Side-chain substitutions in a minibinder against an Aspergillus NAD(P)-binding protein

The starting design is an 85-residue minibinder that lays its second strand alongside a strand of its target, an NAD(P)-binding protein from Aspergillus, and rests its second helix against the neighbouring surface. All structures and changes in binding described here come from computation, and none has been measured.

Target sequence: MVSPASSRTGLIVNHLAPHSYHTMEGKSLADKVAIVSGSSSGIGAAIIRELSSRGANTVVNYPFPHLKEEAQSLVGSLPSPSIAVEADMSLATSPQKLVDTAVSKWSRIDIVVNCVALAVNKPFESQTLEDWDLLVNTNGRSTFLLTQGSLPHLTRGCGRIVNIVSISGRGPPPNQTIYAGTKGMVDSFTKCW

Starting binder sequence: MAKKVSEEELQRRANDGAREYAREYGAGSDIDLDDEDDAINVSAIDDVPVLDFKFRFDDDDEDDYDILGLIIARAFLGGLDAPVE

The two are predicted to dock like this:
């Protein structure tokens, strides 16, 4: 019998994926409402599944029409109520659309996860103002606006906000200058808060 | 002046939850919660706790995303039962 904690380097998803749906009995988040930006796939979808498995109602966010089936398939697989919302988080009005949907459907917000992110991989000299605007608006501004718009609906001391501040690899990679800057921006937001 | 859980206590709960989950699923070797760059940070805005999950991992491997999702969800549960100071 080999211990799972054998101190191997840490690629673990194969035995975690089947386990993640059923590890917690009970509905500790029953009736809570969660918004997770950028959540039709990847890290965001994993967060949605875990929150739903604990009883939370969830807002799933996807940015473009071609991702609708993926988002709706995720929603259909969830054990708790959920709604998929198309909102391109690079647009200034999109974060409030997620807030308005949660409030319209459930009259509360308890959990906000800022998980949306885009990356651009280009040499520094090739990164453009269009890349800058897209990444700053999507990664930085959307986090600010979703937090700001949600805050009035979060009850005093009971709500939670989570920011995903992932540093790719072992530090900022050389071809991701704007992306790395936007993650530093979000990290700085939370330190000011 | 409502009673609140301190940010330090909420940080401890979040870190403990993440370590417990990582040990349970064998994921702890790539997450170092004692490294200042690999931390789950807790702060608050208007008495709403903000959990800032900063991780260093090898992102060539999408399998780490499921582990991060579980850790974040566990930290939420550790923090949702009391207001933050």
């Amino acid at each position: 019998m080999v211990s799972p904690a054998s101190s191997r380097t840490g690629l673990i998803v194969n035995h975690l994926a089947p386990h993640s749906y059923h590890t917690m009995e009970g509905k500790s988040l029953a009736d809570k409402v969660a918004i997770v930006s950028g959540s039709s796939s990847g890290i965001g979808a994993a967060i949605i599944r875990e929150l739903s498995s604990r009883g939370a109602n969830t807002v799933v966010n996807y940015p473009f029409p071609h991702l609708k089936e993926e988002a709706q398939s995720l929603v259909g697989s969830l054990p708790s109520p959920s709604i998929a919302v198309e909102a391109d988080m690079s647009l200034a009005t999109s974060p409030q659309k997620l807030v308005d949907t949660a409030v319209s459907k459930w009259s509360r917000i308890d959990i906000v996860v800022n998980c949306v992110a885009l990356a651009v991989n280009k040499p520094f000299e090739s990164q453009t103002l269009e890349d800058w605007d897209l990444l700053v608006n999507t990664n930085g501004r959307s986090t600010f606006l979703l937090t700001q718009g949600s805050l009035p609906h979060l009850t005093r001391g009971c709500g939670r906000i989570v920011n995903i501040v992932s540093i790719s690899g072992r530090g900022p990679p050389p071809n991701q200058t704007i992306y790395a800057g936007t993650k530093g921006m979000v990290d700085s937001f939370t330190k000011c808060w | 002046m409502a009673k609140k859980v301190s940010e330090e206590e909420l940080q401890r709960r979040a870190n403990d939850g993440a370590r417990e989950y990582a040990r349970e699923y064998g994921a702890g070797s790539d997450i170092d919660l004692d490294d200042e760059d690999d931390a789950i940070n807790v702060s608050a805005i208007d008495d709403v706790p903000v959990l800032d999950f900063k991780f260093r991992f090898d992102d060539d491997d999408e399998d780490d995303y499921d582990i991060l999702g579980l850790i974040i969800a566990r930290a939420f549960l550790g923090g949702l039962d009391a207001p933050v100071e």

Backbone hydrogen bonds join binder residues P49, L51, F53, F55 and F57 to the target between I161 and G169. Beside them, the binder's I45, V48 and V50 cover a hydrophobic patch that includes target L151, I161 and W193. From the second helix, I72, F76 and L77 reach target I164, V162 and L29 respectively, while Y25 in the first helix meets target L16 and H19.

The first candidate changes L to A at position 80 and V to N at position 84, and scores about level with the starting design. Both sit late in the second helix, where L80 lies against target L29 and R160 and V84 only grazes target G157. The candidate cannot be placed reliably on the target, so the tie is weak evidence that L80 is dispensable. Neither substitution is kept.

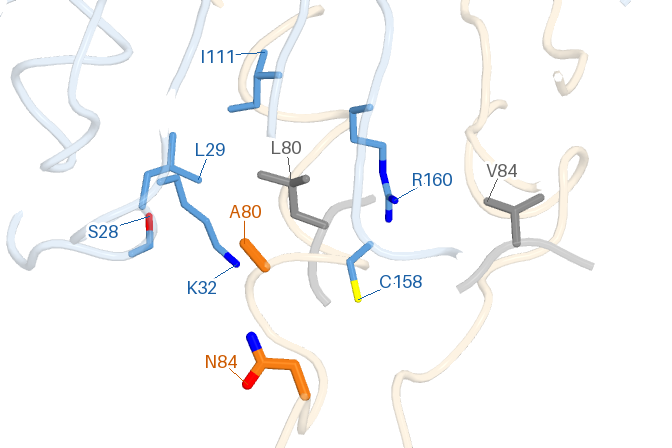
L to A at position 80 and V to N at position 84, overlaid on the earlier pose, with old side chains gray, new ones orange, and target residues including L29, C158 and R160 blue. Here and below, any dashes link polar atoms that lie close in one sampled model; the text counts only contacts that most of the models share.

Changing R to L at position 56 leaves computed binding essentially unchanged. The arginine, in a binder loop, touches target G169, whereas the leucine finds no lasting partner. The binder shifts, bringing L80 against target C158 but losing contacts with target L16 and T190. These changes may offset one another, and the arginine stays.

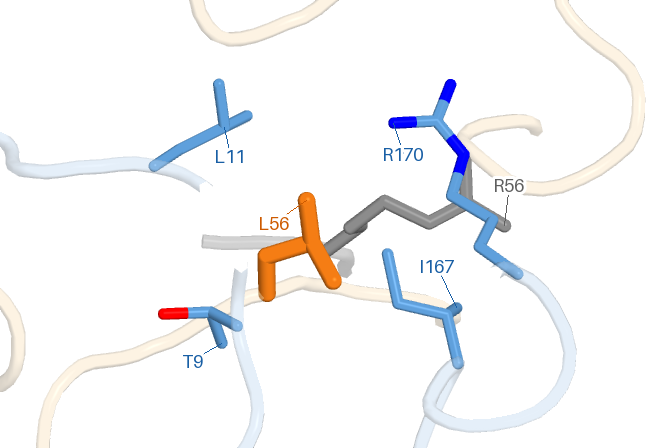
R to L at position 56 near target L11, I167 and R170, with the old binder superimposed on the new pose.

With Y to N at position 21 and I to W at position 45, the candidate is predicted to bind worse. Y21, in the first helix, only brushes target R54, while I45, in the first strand, sits against target L151 and W193. Tryptophan may be too bulky there, but the new pose is uncertain and the two effects cannot be separated. Both substitutions are dropped.

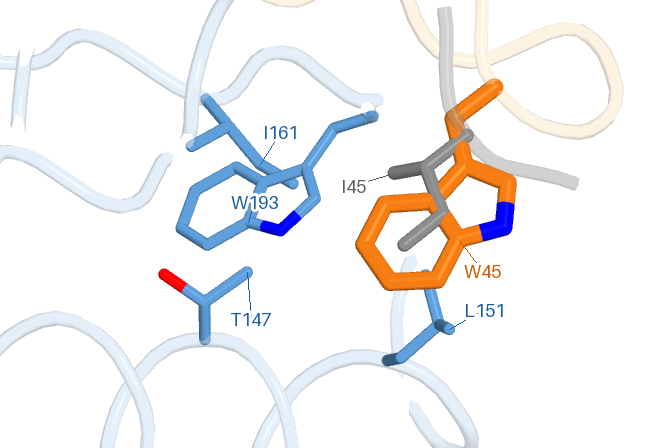
I to W at position 45, with target T147, L151, I161 and W193.

The substitution of P to I at position 83 makes no appreciable difference to predicted binding and is not retained. Near the binder's end, the proline rests on target G157, a contact the isoleucine does not maintain. The pose shifts and binder R56 meets target I167, which perhaps compensates.

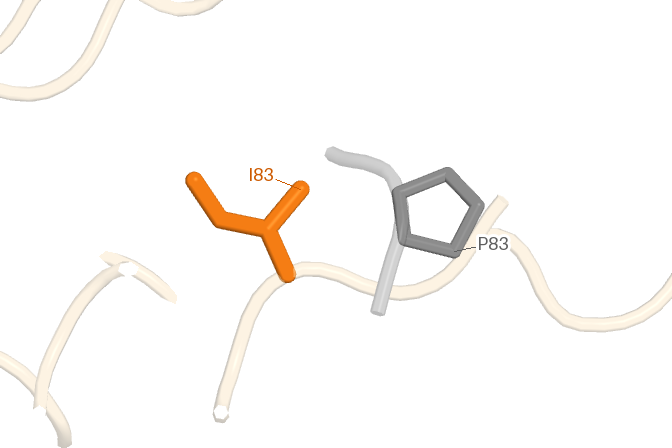
P to I at position 83, with the old binder superimposed on the new pose.

Changing V to L at position 50 is predicted to diminish binding. The valine projects from the second strand toward target I161, T190 and W193, and with leucine no dependable pose emerges. As both are hydrophobic, shape is the likelier cause: valine is shorter, and its branching next to the backbone suits a strand. V50 remains.

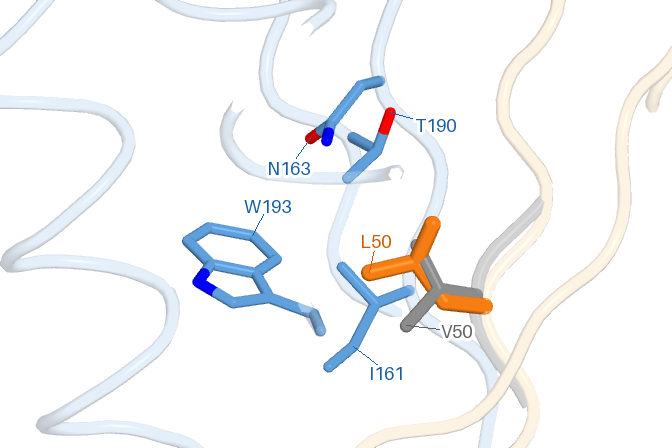
V to L at position 50, among target I161, N163, T190 and W193.

A candidate combining Y to K at position 21 with V to H at position 50 scores below the starting design and is discarded. It replaces the same well-packed valine, along with the tyrosine that skims target R54, and its own placement is unresolved. A larger, more polar histidine plausibly fits the valine's site poorly, in keeping with the leucine result, although the lysine may contribute.

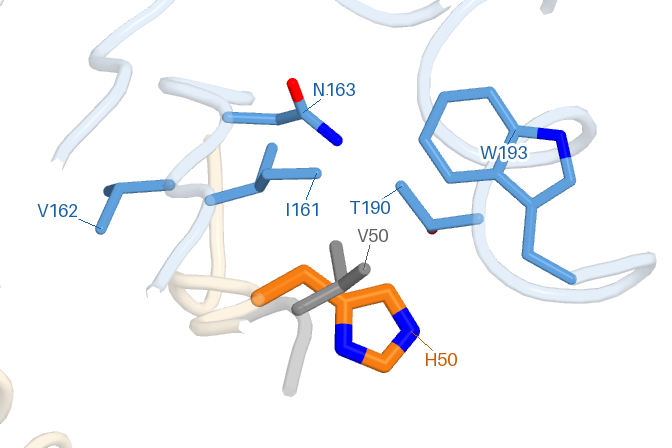
V to H at position 50, overlaid on the earlier pose, beside target I161, T190 and W193.

Pairing E to M at position 24 with R to Y at position 74 yields about the same computed binding. In the first helix, the methionine gives up the glutamate's faint contact with target H19. In the second, the tyrosine removes a positive charge from beside target R54 but hardly engages that residue. Relieving the apparent repulsion brings no net benefit in this pair, and the starting design stands.

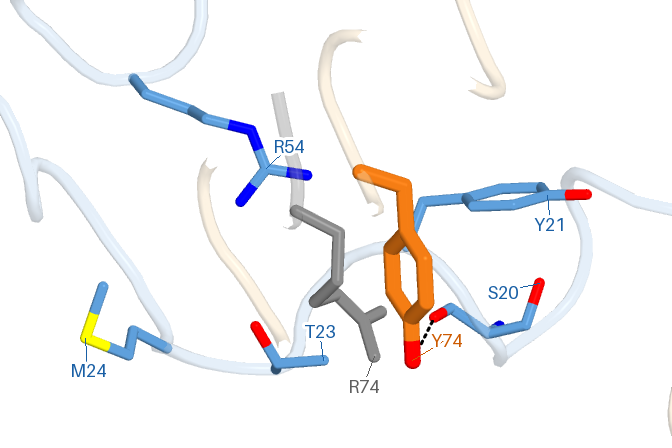
R to Y at position 74, near target Y21, M24 and R54.

Changing A to V at position 82 is predicted to boost binding. Either residue, near the end of the second helix, forms a backbone hydrogen bond to target R160, so the local contacts do not explain the gain. Elsewhere, binder D52 loses its contact with target V165, and binder K54 no longer lies near the like-charged target K191, which may help. This candidate becomes the best design so far.

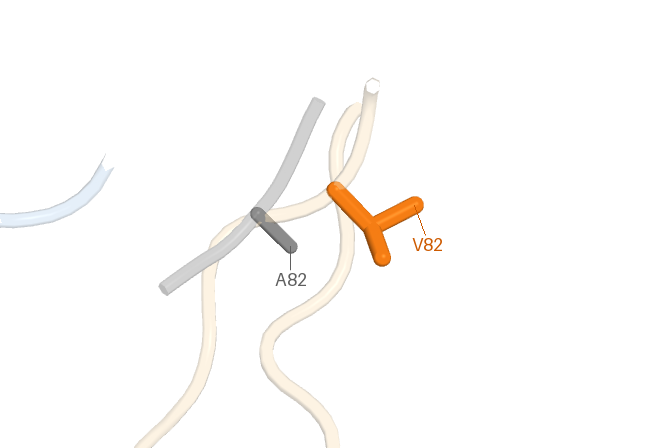
A to V at position 82, with the old binder superimposed on the new pose.

On that background, with L to F at position 51, the modelled interface improves greatly. The leucine, in the second strand, contributes backbone hydrogen bonds to target I161 and N163. Phenylalanine preserves these and also lies against target R160 and V162. Nearby, binder F53 gains packing with target I164 and a backbone hydrogen bond to target S166, although V82 loses its bond to R160. A broad aromatic ring can cover both a valine and the aliphatic stem of an arginine, which probably seats the paired strands more snugly. F51 is carried forward.

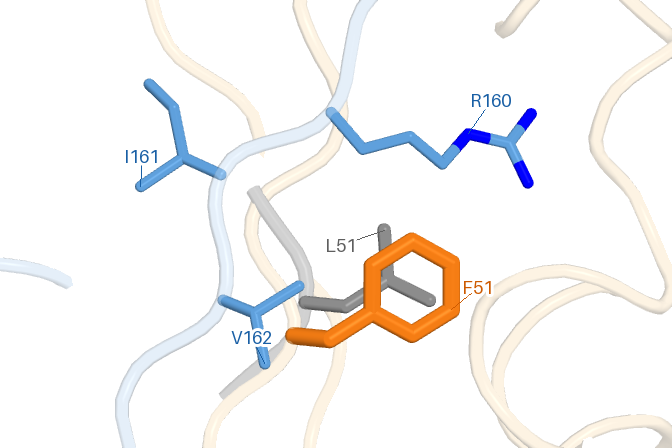
L to F at position 51, alongside target R160, I161 and V162.

Next come G to R at position 78 and P to R at position 83, and computed binding goes up. Within the second helix, G78 has no stable partner, and R78 only just reaches target R160. R83 turns what is by now a marginal contact with target G157 into closer packing, and binder R74 settles against target E50. Arginine's reach may offer something at position 83 that the earlier isoleucine did not, but neither substitution is tested alone. Both are adopted.

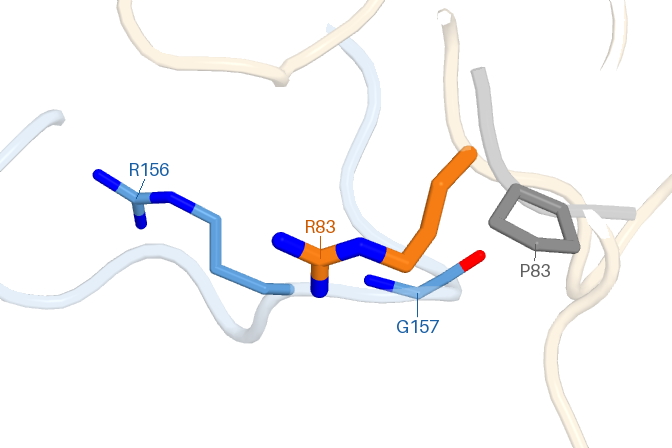
P to R at position 83, next to target R156 and G157.

The candidate carrying I to V at position 45 and D to V at position 60 scores above the best design so far and replaces it. V45 retains the isoleucine's contacts with target L151 and W193. In the binder loop, D60 makes no consistent contact, whereas V60 meets target I167, as binder F55 now does too. Exchanging a carboxylate for a nonpolar group beside an isoleucine is a reasonable source of the gain, though the share due to position 45 is unknown.

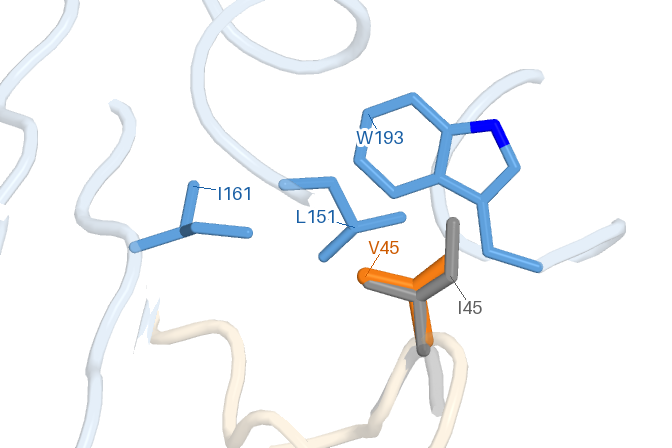
I to V at position 45, with target L151, I161 and W193.

After a change of L to F at position 68, the modelled interface deteriorates. From the second helix, the leucine spans target I43 and I167, while phenylalanine touches only I43. Binder F55 also loses I167, although L80 regains target L29. The larger, stiffer ring appears to disturb the cluster around I167, and the leucine is retained.

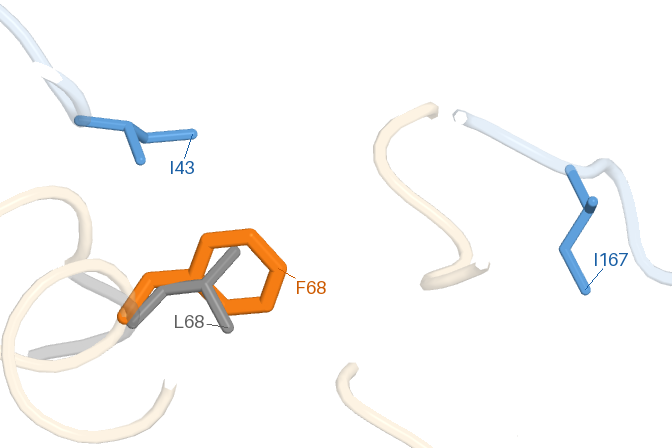
L to F at position 68, with target I43 and I167.

Together, V to L at position 45 and D to N at position 52 have little net effect on predicted binding. L45 still contacts target L151 and W193. In the second strand, N52 keeps the hydrogen bonds to target N163 and T190 and removes a negative charge near target D187, but loses contact with target V165. Binder F57 gains a backbone bond to target I167, while V48 and V50 lose target L151 and T190 respectively. The gains and losses seem to balance, and the pair is set aside.

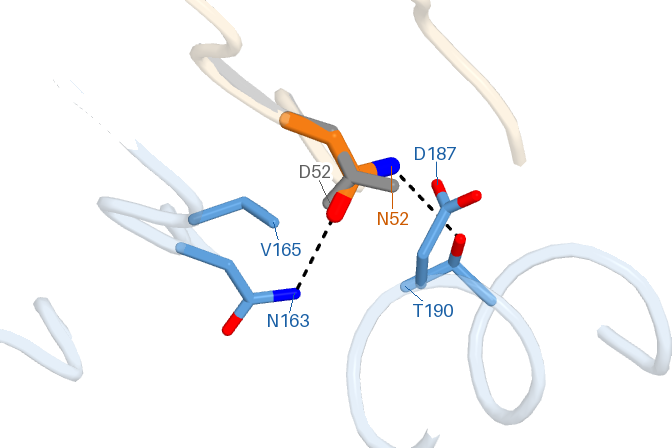
D to N at position 52, among target N163, V165, D187 and T190.

With Y to H at position 25, computed binding goes down. The tyrosine links the first helix to target L16, whereas the smaller, more polar histidine merely grazes target L11. Binder L68 also loses target I167. These hydrophobic losses presumably outweigh a new backbone bond from F57 to target I167 and a contact between L80 and target L29, and Y25 stays.

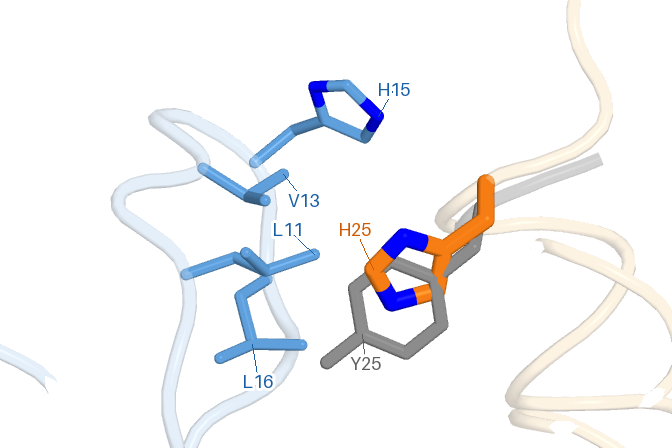
Y to H at position 25, near target L11, V13, H15 and L16.

A candidate with K to R at position 54 and D to T at position 81 is predicted to bind worse and is not kept. In the second strand, lysine and arginine both contact target V165 and form a salt bridge with target D187. In the second helix, neither residue at position 81 engages the target steadily. Binder F55 loses its packing on target I167, which may matter, but the contacts do not reveal which substitution is responsible.

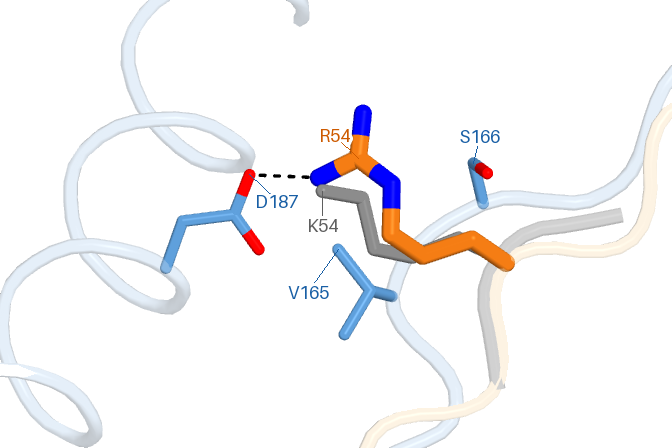
K to R at position 54, beside target V165, S166 and D187.

The best design overall therefore carries V45, F51, V60, R78, V82 and R83. It is predicted to bind far better than the starting design, and its interface is modelled with confidence.

Final binder sequence: MAKKVSEEELQRRANDGAREYAREYGAGSDIDLDDEDDAINVSAVDDVPVFDFKFRFDDVDEDDYDILGLIIARAFLRGLDVRVE

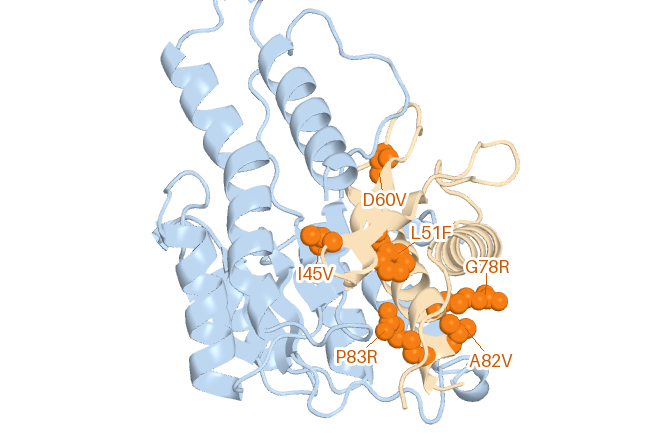
The final complex, with the target pale blue, the binder pale orange and the side chains that differ from the start as orange spheres.

Against this target, the predictions favor a binder strand and loop that pair with the backbone from I161 to G169 and add side-chain packing along it. The clearest preference is for phenylalanine at binder position 51, over target R160 and V162, next to a compact valine at position 50. Aliphatic residues at positions 45 and 48 cover the patch around target L151, while a hydrogen-bonding residue at 52 and lysine at 54 meet the target's polar N163, T190 and D187.

Beyond the strand, the models favor nonpolar F55, V60 and L68 around target I167, hydrophobic I72 and F76 on the second helix, and tyrosine at position 25 against target L16. Valine at 82 and the arginine pair at 78 and 83 also help, for less certain reasons. The predictions argue against larger side chains at positions 50 and 68, histidine at 25 and, tentatively, tryptophan at 45, and more generally against substitutions that loosen the packing around target I167.